How can an antibody grip a helical surface where arginines and acidic residues are interspersed with nonpolar side chains? It has to cover the greasy patches without stranding buried charges. The target here is a hemerythrin-like domain-containing protein from Sphingobium, and the binder is an antibody Fv. All structures and binding effects described are computed predictions, and none has been measured.

Target sequence: MTDDIFRQHRVMIAAGEDLLATARRTPPARLEEIAQLRVRLAGLAMAHLKAEEETIVRPLMSSGRIDQIPGAAALIAECRAGHGAYSDHVRRWTLPAIDADRAGYAQALSQMLDQLRVMMEREERLLYWPALRLLGATPRETQAG

Starting antibody: VH: QVQLVQSGAEVKKPGSSVKVSCKASGGRISRFSISWVRQAPGQGLEWMGSIYRVIGLENYAQKFQGRVTITADESTSTAYMELSSLRSEDTAVYYCARLRFHALDHWGQGTLVTVSS VL: DIQMTQSPSSVSASVGDRVTITCRASQGIYSILNWYQQKPGKAPKLLIYADKILRSGVPSRFSGSGSGTDFTLTISSLQPEDFATYYCQQEREFYTFGQGTKVEIK

Backbone model:
């Protein structure tokens, strides 16, 4: 994926909004169309988690620099909990469950997207920018400790 | 659909203060952040500050630090921007806008504030 | 502060022309740049976010490209309703706007 981790956030939200708009369509969208959009969002989420791990989390952990970013460990744990909540949402809303209650699915998806936006904003401000600044700095031989 | 409706135009004297309101409809102000952006006649856009609704935090551009206060009233779904110690160069159209994931995706109609003696 | 420099300040073009507006950041901002359109007497309107993503309802003749410090907004075939001033905005350190580019129809 050629997108940076910041654009990945926005692409994921856009994909989620497409899914939400489709779930709210009148007359009801075909279940197959909803299924395809769910698969697309899941793929984007998995690719993003991999990119985040490779670009931010693993370098901070292996370099020992995570302690130089206030609250980074707690924020990473918070992000992992958010992924668990996304997985729980997907597990609860099987295609038959969606077909039986499209309005309930749309409301649950909307709430999850709101939570995801808040999490992504916190990640960028409190983790991504500090980490990229720190990891772009001269390696360990110039830092005490 | 979110709409932001601002208070009407104001004429103020130098040294006074102005408080512009921004009422949200079609969504609750508690669910999104509000930014204030101004535009002097013939000039570009200038961000003044934002209130981040979830935790009630405010951030202000350094230029306006100490002169601007941004607040929100959940019960009336209304945000406010107050600018004190007005000068003639504060003459501008003042916009509120919904800040959603750092983009300003819905804007109020603007409020002209004229500062003249 | 991250400064955003737009060019040109204005452009006169005919309907059907390709128009390109550039925006340069004083520091790297990755892909997180937004574009706004403002018509005279109106509030600005978000066109593009994350440098390339068109907001719903924005015509496909608008496109964005770039990354890092250099970004472009392209209107592939200028229409009469595209007469406006265009602003870029960075998200990295709070928010600053470019000074604007006025597009005038000949």
């Amino acid at each position: 994926m050629t997108d940076d981790i910041f654009r990945q956030h926005r692409v994921m939200i856009a994909a989620g909004e497409d899914l939400l708009a489709t779930a709210r369509r009148t007359p009801p969208a075909r279940l197959e169309e909803i299924a395809q959009l769910r698969v697309r969002l899941a793929g984007l989420a998995m690719a993003h988690l991999k990119a985040e791990e490779e670009t931010i989390v693993r370098p901070l952990m292996s370099s020992g620099r995570i302690d130089q970013i206030p609250g980074a460990a707690a924020l990473i744990a918070e992000c992992r909990a958010g992924h668990g909540a996304y997985s729980d949402h997907v597990r609860r809303w099987t295609l038959p469950a969606i077909d039986a209650d499209r309005a309930g699915y749309a409301q649950a998806l909307s709430q999850m997207l709101d939570q995801l936006r808040v999490m992504m904003e916190r990640e960028e401000r409190l983790l991504y920018w500090p980490a990229l600044r720190l990891l772009g700095a001269t390696p360990r031989e110039t830092q005490a400790g | 659909q979110v709409q932001l409706v601002q208070s009407g135009a104001e004429v103020k004297k130098p040294g006074s203060s102005v408080k512009v309101s921004c009422k949200a409809s079609g969504g609750r102000i508690s669910r999104f952040s509000i930014s204030w952006v101004r535009q002097a006649p013939g000039q570009g856009l200038e961000w003044m500050g934002s209130i981040y609704r979830v935790i009630g935090l405010e951030n202000y551009a350094q230029k306006f630090q100490g002169r601007v206060t941004i607040t929100a009233d959940e019960s009336t779904s209304t945000a406010y921007m107050e600018l004190s110690s007005l000068r003639s160069e504060d003459t501008a159209v003042y916009y509120c806008a919904r800040l959603r994931f750092h983009a300003l995706d819905h804007w109020g109609q603007g409020t002209l504030v004229t500062v003249s003696s | 502060d991250i400064q955003m420099t737009q060019s040109p300040s204005s452009v006169s073009a005919s309907v059907g022309d390709r128009v390109t507006i550039t925006c340069r950041a004083s520091q790297g901002i990755y892909s997180i740049l937004n574009w706004y359109q403002q018509k005279p007497g109106k509030a600005p309107k978000l066109l593009i976010y994350a440098d390339k993503i068109l907001r719903s309802g924005v015509p496909s003749r608008f496109s964005g490209s770039g990354s890092g410090t250099d970004f472009t907004l392209t209107i592939s075939s200028l229409q009469p309703e595209d007469f406006a001033t265009y602003y870029c905005q960075q998200e990295r350190e709070f928010y600053t706007f470019g000074q604007g580019t006025k597009v005038e129809i000949k």

Numbering is sequential along each chain. Antibody residues are marked heavy or light; all others are the target's. Each design is compared with the baseline, the best design so far.

Light Glu91, in CDR-L3, forms a salt bridge with Arg10. What happens with tryptophan in its place?

Result: Predicted affinity falls sharply, and no reliable pose emerges. A bulky, neutral ring probably leaves the arginine without its charge partner. The change is dropped.

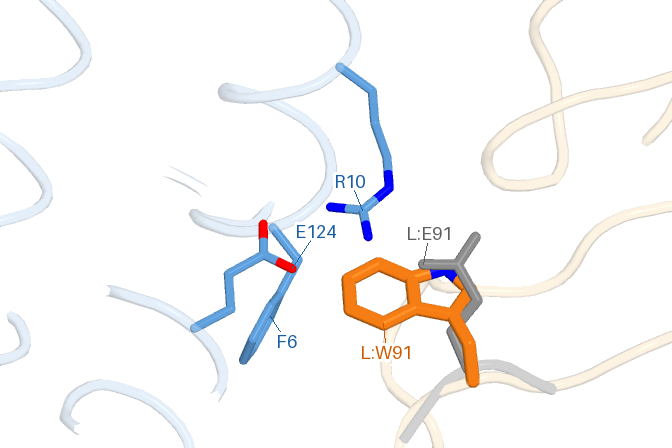
Tryptophan in place of light Glu91, overlaid on the earlier pose near Phe6, Arg10 and Glu124, with the old side chain gray, the new orange and target residues blue. Here and below, any dashes link polar atoms that lie close in one sampled model; a bond that most other predictions lack is treated as absent in the text.

Light Asp51, in CDR-L2, only grazes Arg7. How does valine fare there?

Result: The modelled interaction gets much weaker, again without a trustworthy pose, so the aspartate stays. So faint a contact hardly explains this, though an acid near Arg7 may matter.

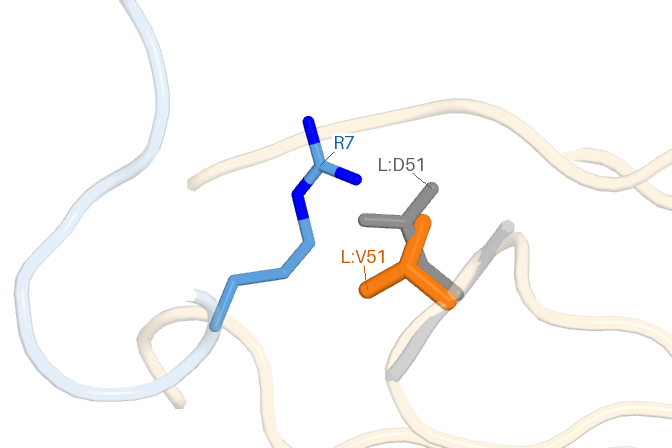
Valine in place of light Asp51, overlaid on the earlier pose beside Arg7.

Heavy Leu57, in CDR-H2, makes no lasting contact with the target. What does aspartate in its place do?

Result: Predicted affinity rises, and this becomes the baseline. The aspartate makes no lasting contact either, but nearby heavy Ile55 now rests against Arg125. The benefit may be indirect, through loop shape or attraction to a basic surface.

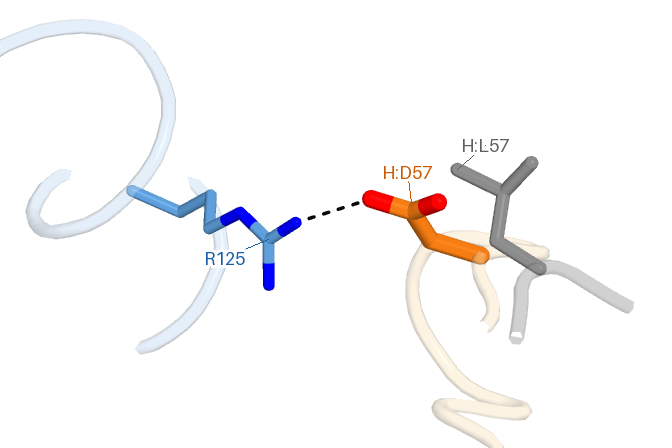
Aspartate in place of heavy Leu57 near Arg125, with the old binder overlaid on the new pose.

Heavy Phe101, in CDR-H3, lies against His9, Arg10 and Met120. How does methionine compare?

Result: The modelled interaction gets stronger, and methionine is carried forward. The residue touches Arg117, Met120 and Glu121, with backbone hydrogen bonds to Arg10 and Glu121. A flexible chain probably fits between these helices more easily than a rigid ring.

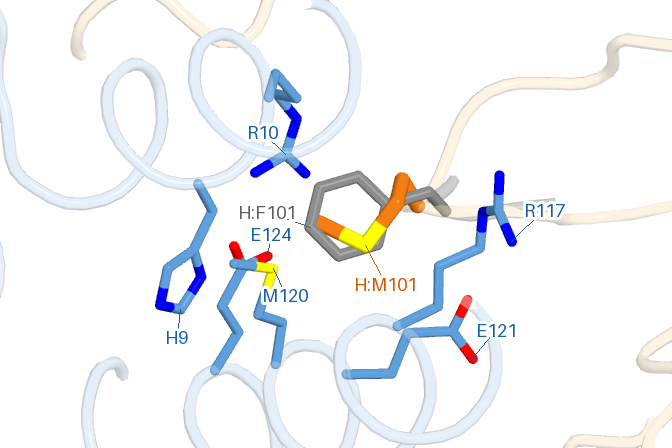
Methionine in place of heavy Phe101, among His9, Arg10, Arg117, Met120 and Glu121.

The next design puts leucine in place of that heavy Met101, aspartate in place of light Ser31, and glycine in place of light Arg92. The serine hydrogen-bonds to Asp4 and touches Arg7, while the arginine leans on Trp129. What is the combined effect?

Result: Predicted affinity rises, and all three changes enter the baseline. In a shifted pose, heavy Leu101 contacts Arg10, Met120 and Glu121. Light Asp31 and light Gly92 make backbone hydrogen bonds to Arg7 and Arg125, respectively, and heavy Tyr52 and heavy Ile55 gain contacts with Arg125 and Leu126. A more negative binder plausibly suits these arginines, but no single change can be credited.

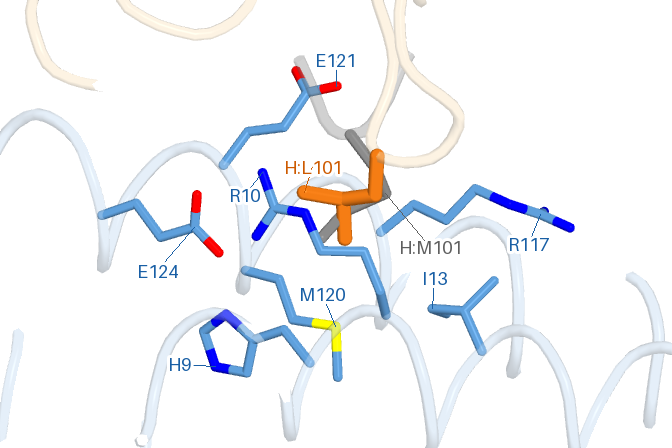
Leucine in place of heavy Met101, among Arg10, Met120 and Glu121.

Heavy Val54, in CDR-H2, sits against Val118 and Glu121. What follows from tyrosine in its place?

Result: Predicted affinity holds about level, and valine remains. Tyrosine keeps Val118 and trades Glu121 for Arg122, adding a backbone hydrogen bond there. The exchange seems roughly even.

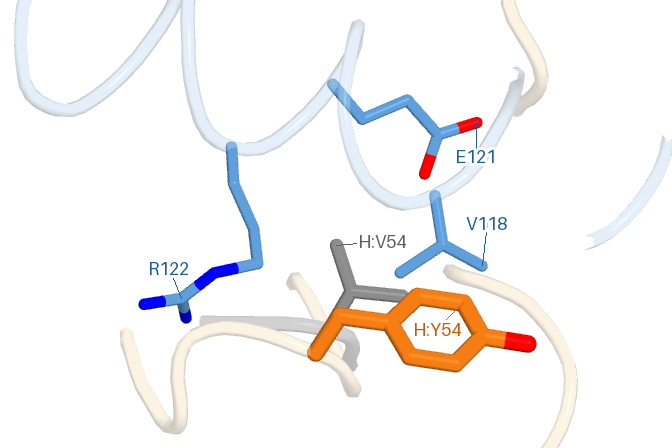
Tyrosine in place of heavy Val54, near Val118, Glu121 and Arg122.

In CDR-L1, light Tyr30 covers Asp4, Phe6, Trp129 and Leu132, light Asp31 bonds to Arg7, and light Ile32 touches Phe6, Arg7 and Arg10. What if isoleucine, glycine and threonine replace them, in that order?

Result: The modelled interaction is essentially unchanged, so the baseline stands. The isoleucine keeps Phe6 and Trp129, the glycine brushes Trp129, and the threonine keeps Phe6 and Arg7. A new backbone hydrogen bond between heavy Glu58 and Arg125 may offset the lost contacts.

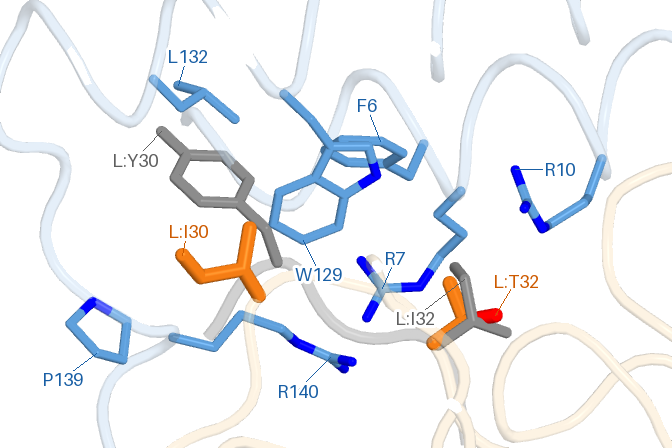
Isoleucine in place of light Tyr30 and threonine in place of light Ile32, near Phe6, Arg7, Arg10 and Trp129.

Heavy His102, in CDR-H3, hydrogen-bonds to Glu17. How does leucine there perform, together with tyrosine in place of heavy Val54 and isoleucine in place of light Tyr30?

Result: Predicted affinity falls, and none of these is kept. Heavy Leu102 touches Arg10 and cannot make the histidine's bond, while heavy Tyr54 again reaches Arg122. Light Ile30 picks up Pro139 but gives up Asp4 and Leu132. Either loss could contribute.

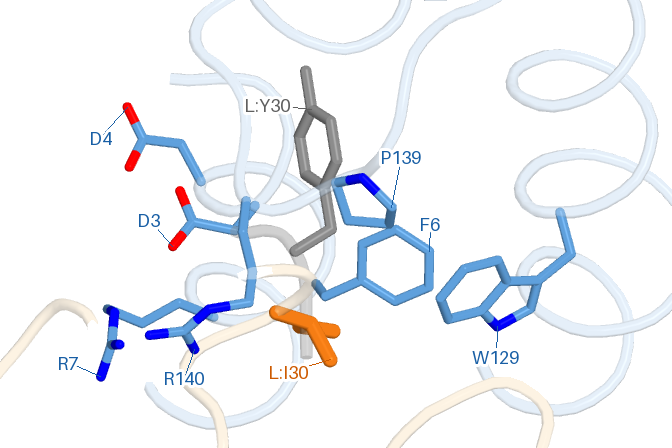
Isoleucine in place of light Tyr30, near Asp4, Phe6, Trp129 and Pro139.

Heavy Ala103, also in CDR-H3, has no persistent target contact. What comes of isoleucine in its place?

Result: The modelled interaction gets weaker, so alanine stays. Isoleucine does not engage the target either, yet the pose moves, and light Asp31 and light Asp51 lose contacts with Arg7. The added bulk may disturb the antibody's own packing.

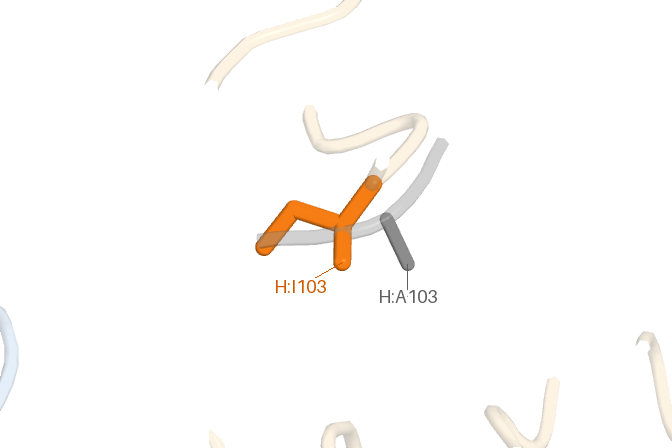
Isoleucine in place of heavy Ala103, with no target residue close enough to draw.

Heavy Leu101 nestles against Arg10, Met120 and Glu121. What happens if phenylalanine returns in this newer setting?

Result: A steep fall in predicted affinity leaves leucine in place. The ring touches His9, Arg10, Ile13, Arg117 and Met120, but misses Glu121, and light-chain contacts with Arg7 are lost. Despite its broad reach, it probably seats the antibody less well.

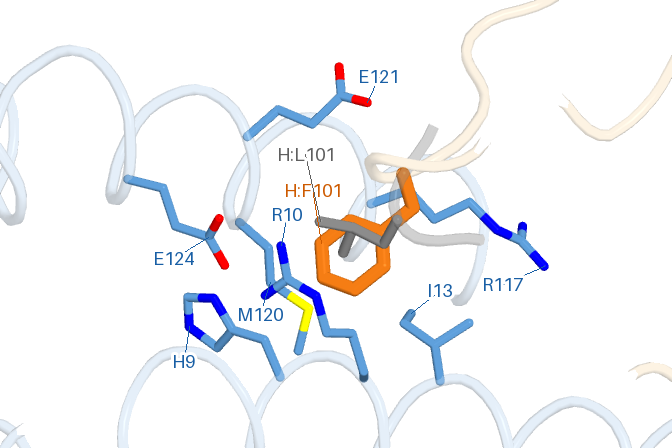
Phenylalanine in place of heavy Leu101, among His9, Arg10, Ile13, Arg117 and Met120.

In the baseline, light Asp51 forms a salt bridge with Arg7. What does glutamate there do, alongside tyrosine in place of heavy Val54 and leucine in place of heavy His102?

Result: Predicted affinity barely moves, and the baseline is retained. Glutamate preserves the bridge, heavy Tyr54 meets Val118 and Arg122, and heavy Leu102 trades Glu17 for Ile13. Unlike valine earlier, glutamate keeps the charge, which may be why it is tolerated.

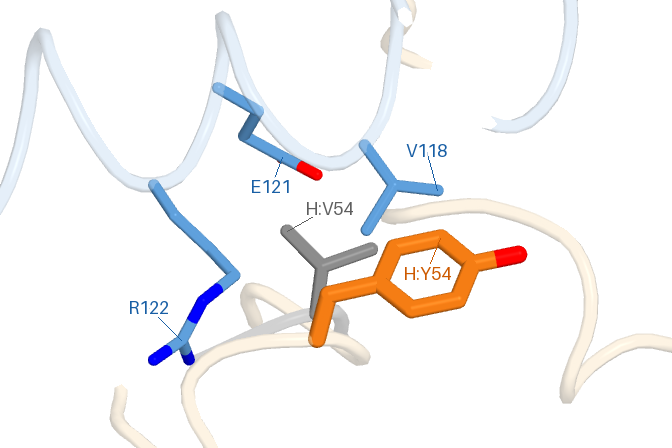
Tyrosine in place of heavy Val54, beside Val118, Glu121 and Arg122.

Light Lys52, in CDR-L2, has no stable target contact in the baseline. How does aspartate in its place fare?

Result: Predicted affinity falls, and lysine stays. The aspartate does form a salt bridge with Arg7, but light Asp31 loses its hydrogen bond to that arginine and light Asp51 its packing. The extra acid may compete with the existing partners.

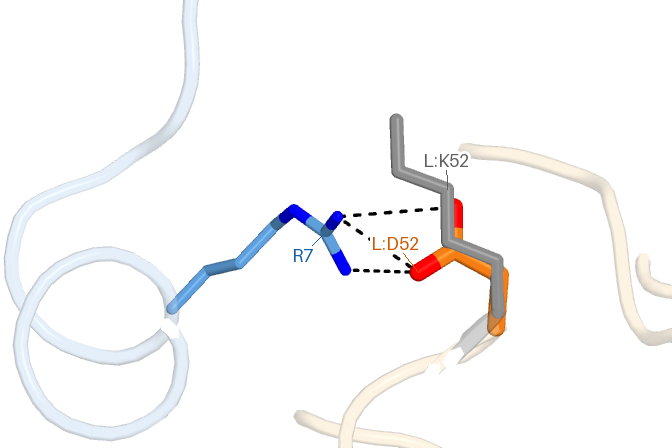
Aspartate in place of light Lys52, beside Arg7.

Light Tyr30 spans Asp4, Phe6, Trp129 and Leu132. What does isoleucine in its place do on its own?

Result: The modelled interaction gets weaker, and tyrosine is retained. The pose shifts, and isoleucine reaches only Phe6 and Trp129, suggesting that the ring's breadth matters. The accompanying changes in the earlier CDR-L1 design presumably compensated for this loss.

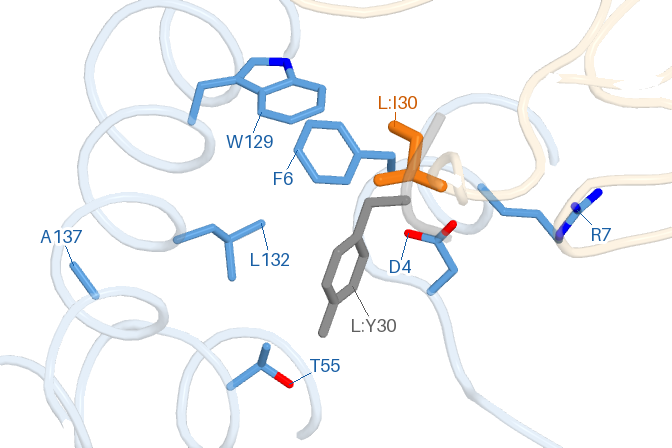
Isoleucine in place of light Tyr30, near Asp4, Phe6, Trp129 and Leu132.

Light Ile32 rests on Phe6, Arg7 and Arg10. What is the effect of proline in its place?

Result: Predicted affinity falls a long way, and the change is discarded. Proline keeps the arginines but loses Phe6, while light Tyr30 leaves Asp4 and light Asp31 loses its bond to Arg7. Proline's constrained backbone probably distorts the loop.

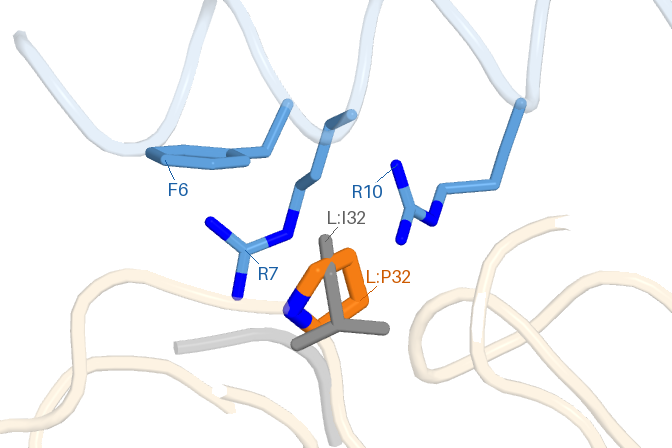
Proline in place of light Ile32, near Phe6, Arg7 and Arg10.

The best design overall carries heavy Asp57, heavy Leu101, light Asp31 and light Gly92. Its interface is modelled with confidence, and its predicted affinity is far above the starting antibody's.

Final antibody: VH: QVQLVQSGAEVKKPGSSVKVSCKASGGRISRFSISWVRQAPGQGLEWMGSIYRVIGDENYAQKFQGRVTITADESTSTAYMELSSLRSEDTAVYYCARLRLHALDHWGQGTLVTVSS VL: DIQMTQSPSSVSASVGDRVTITCRASQGIYDILNWYQQKPGKAPKLLIYADKILRSGVPSRFSGSGSGTDFTLTISSLQPEDFATYYCQQEGEFYTFGQGTKVEIK

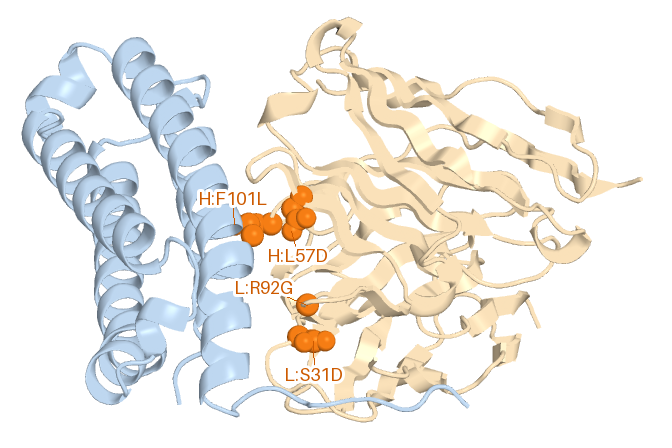
The final complex, with the target pale blue, the antibody pale orange and side chains that differ from the start as orange spheres.

For this target, the predictions favor acids at light 91 and light 51, facing Arg10 and Arg7, and a nonaromatic hydrophobic side chain at heavy 101, against Met120 and Glu121. They favor a broad ring at light 30 over Phe6, Trp129 and Leu132, with isoleucine at light 32 beside it. Aspartate at heavy 57 helps, and light Asp31 and light Gly92 are supported as a package with heavy Leu101. Heavy 54 accepts valine or tyrosine. The predictions argue against hydrophobic replacements for the acids at light 91 and light 51, phenylalanine at heavy 101, bulk at heavy 103, proline at light 32, and another acid crowding Arg7 from light 52.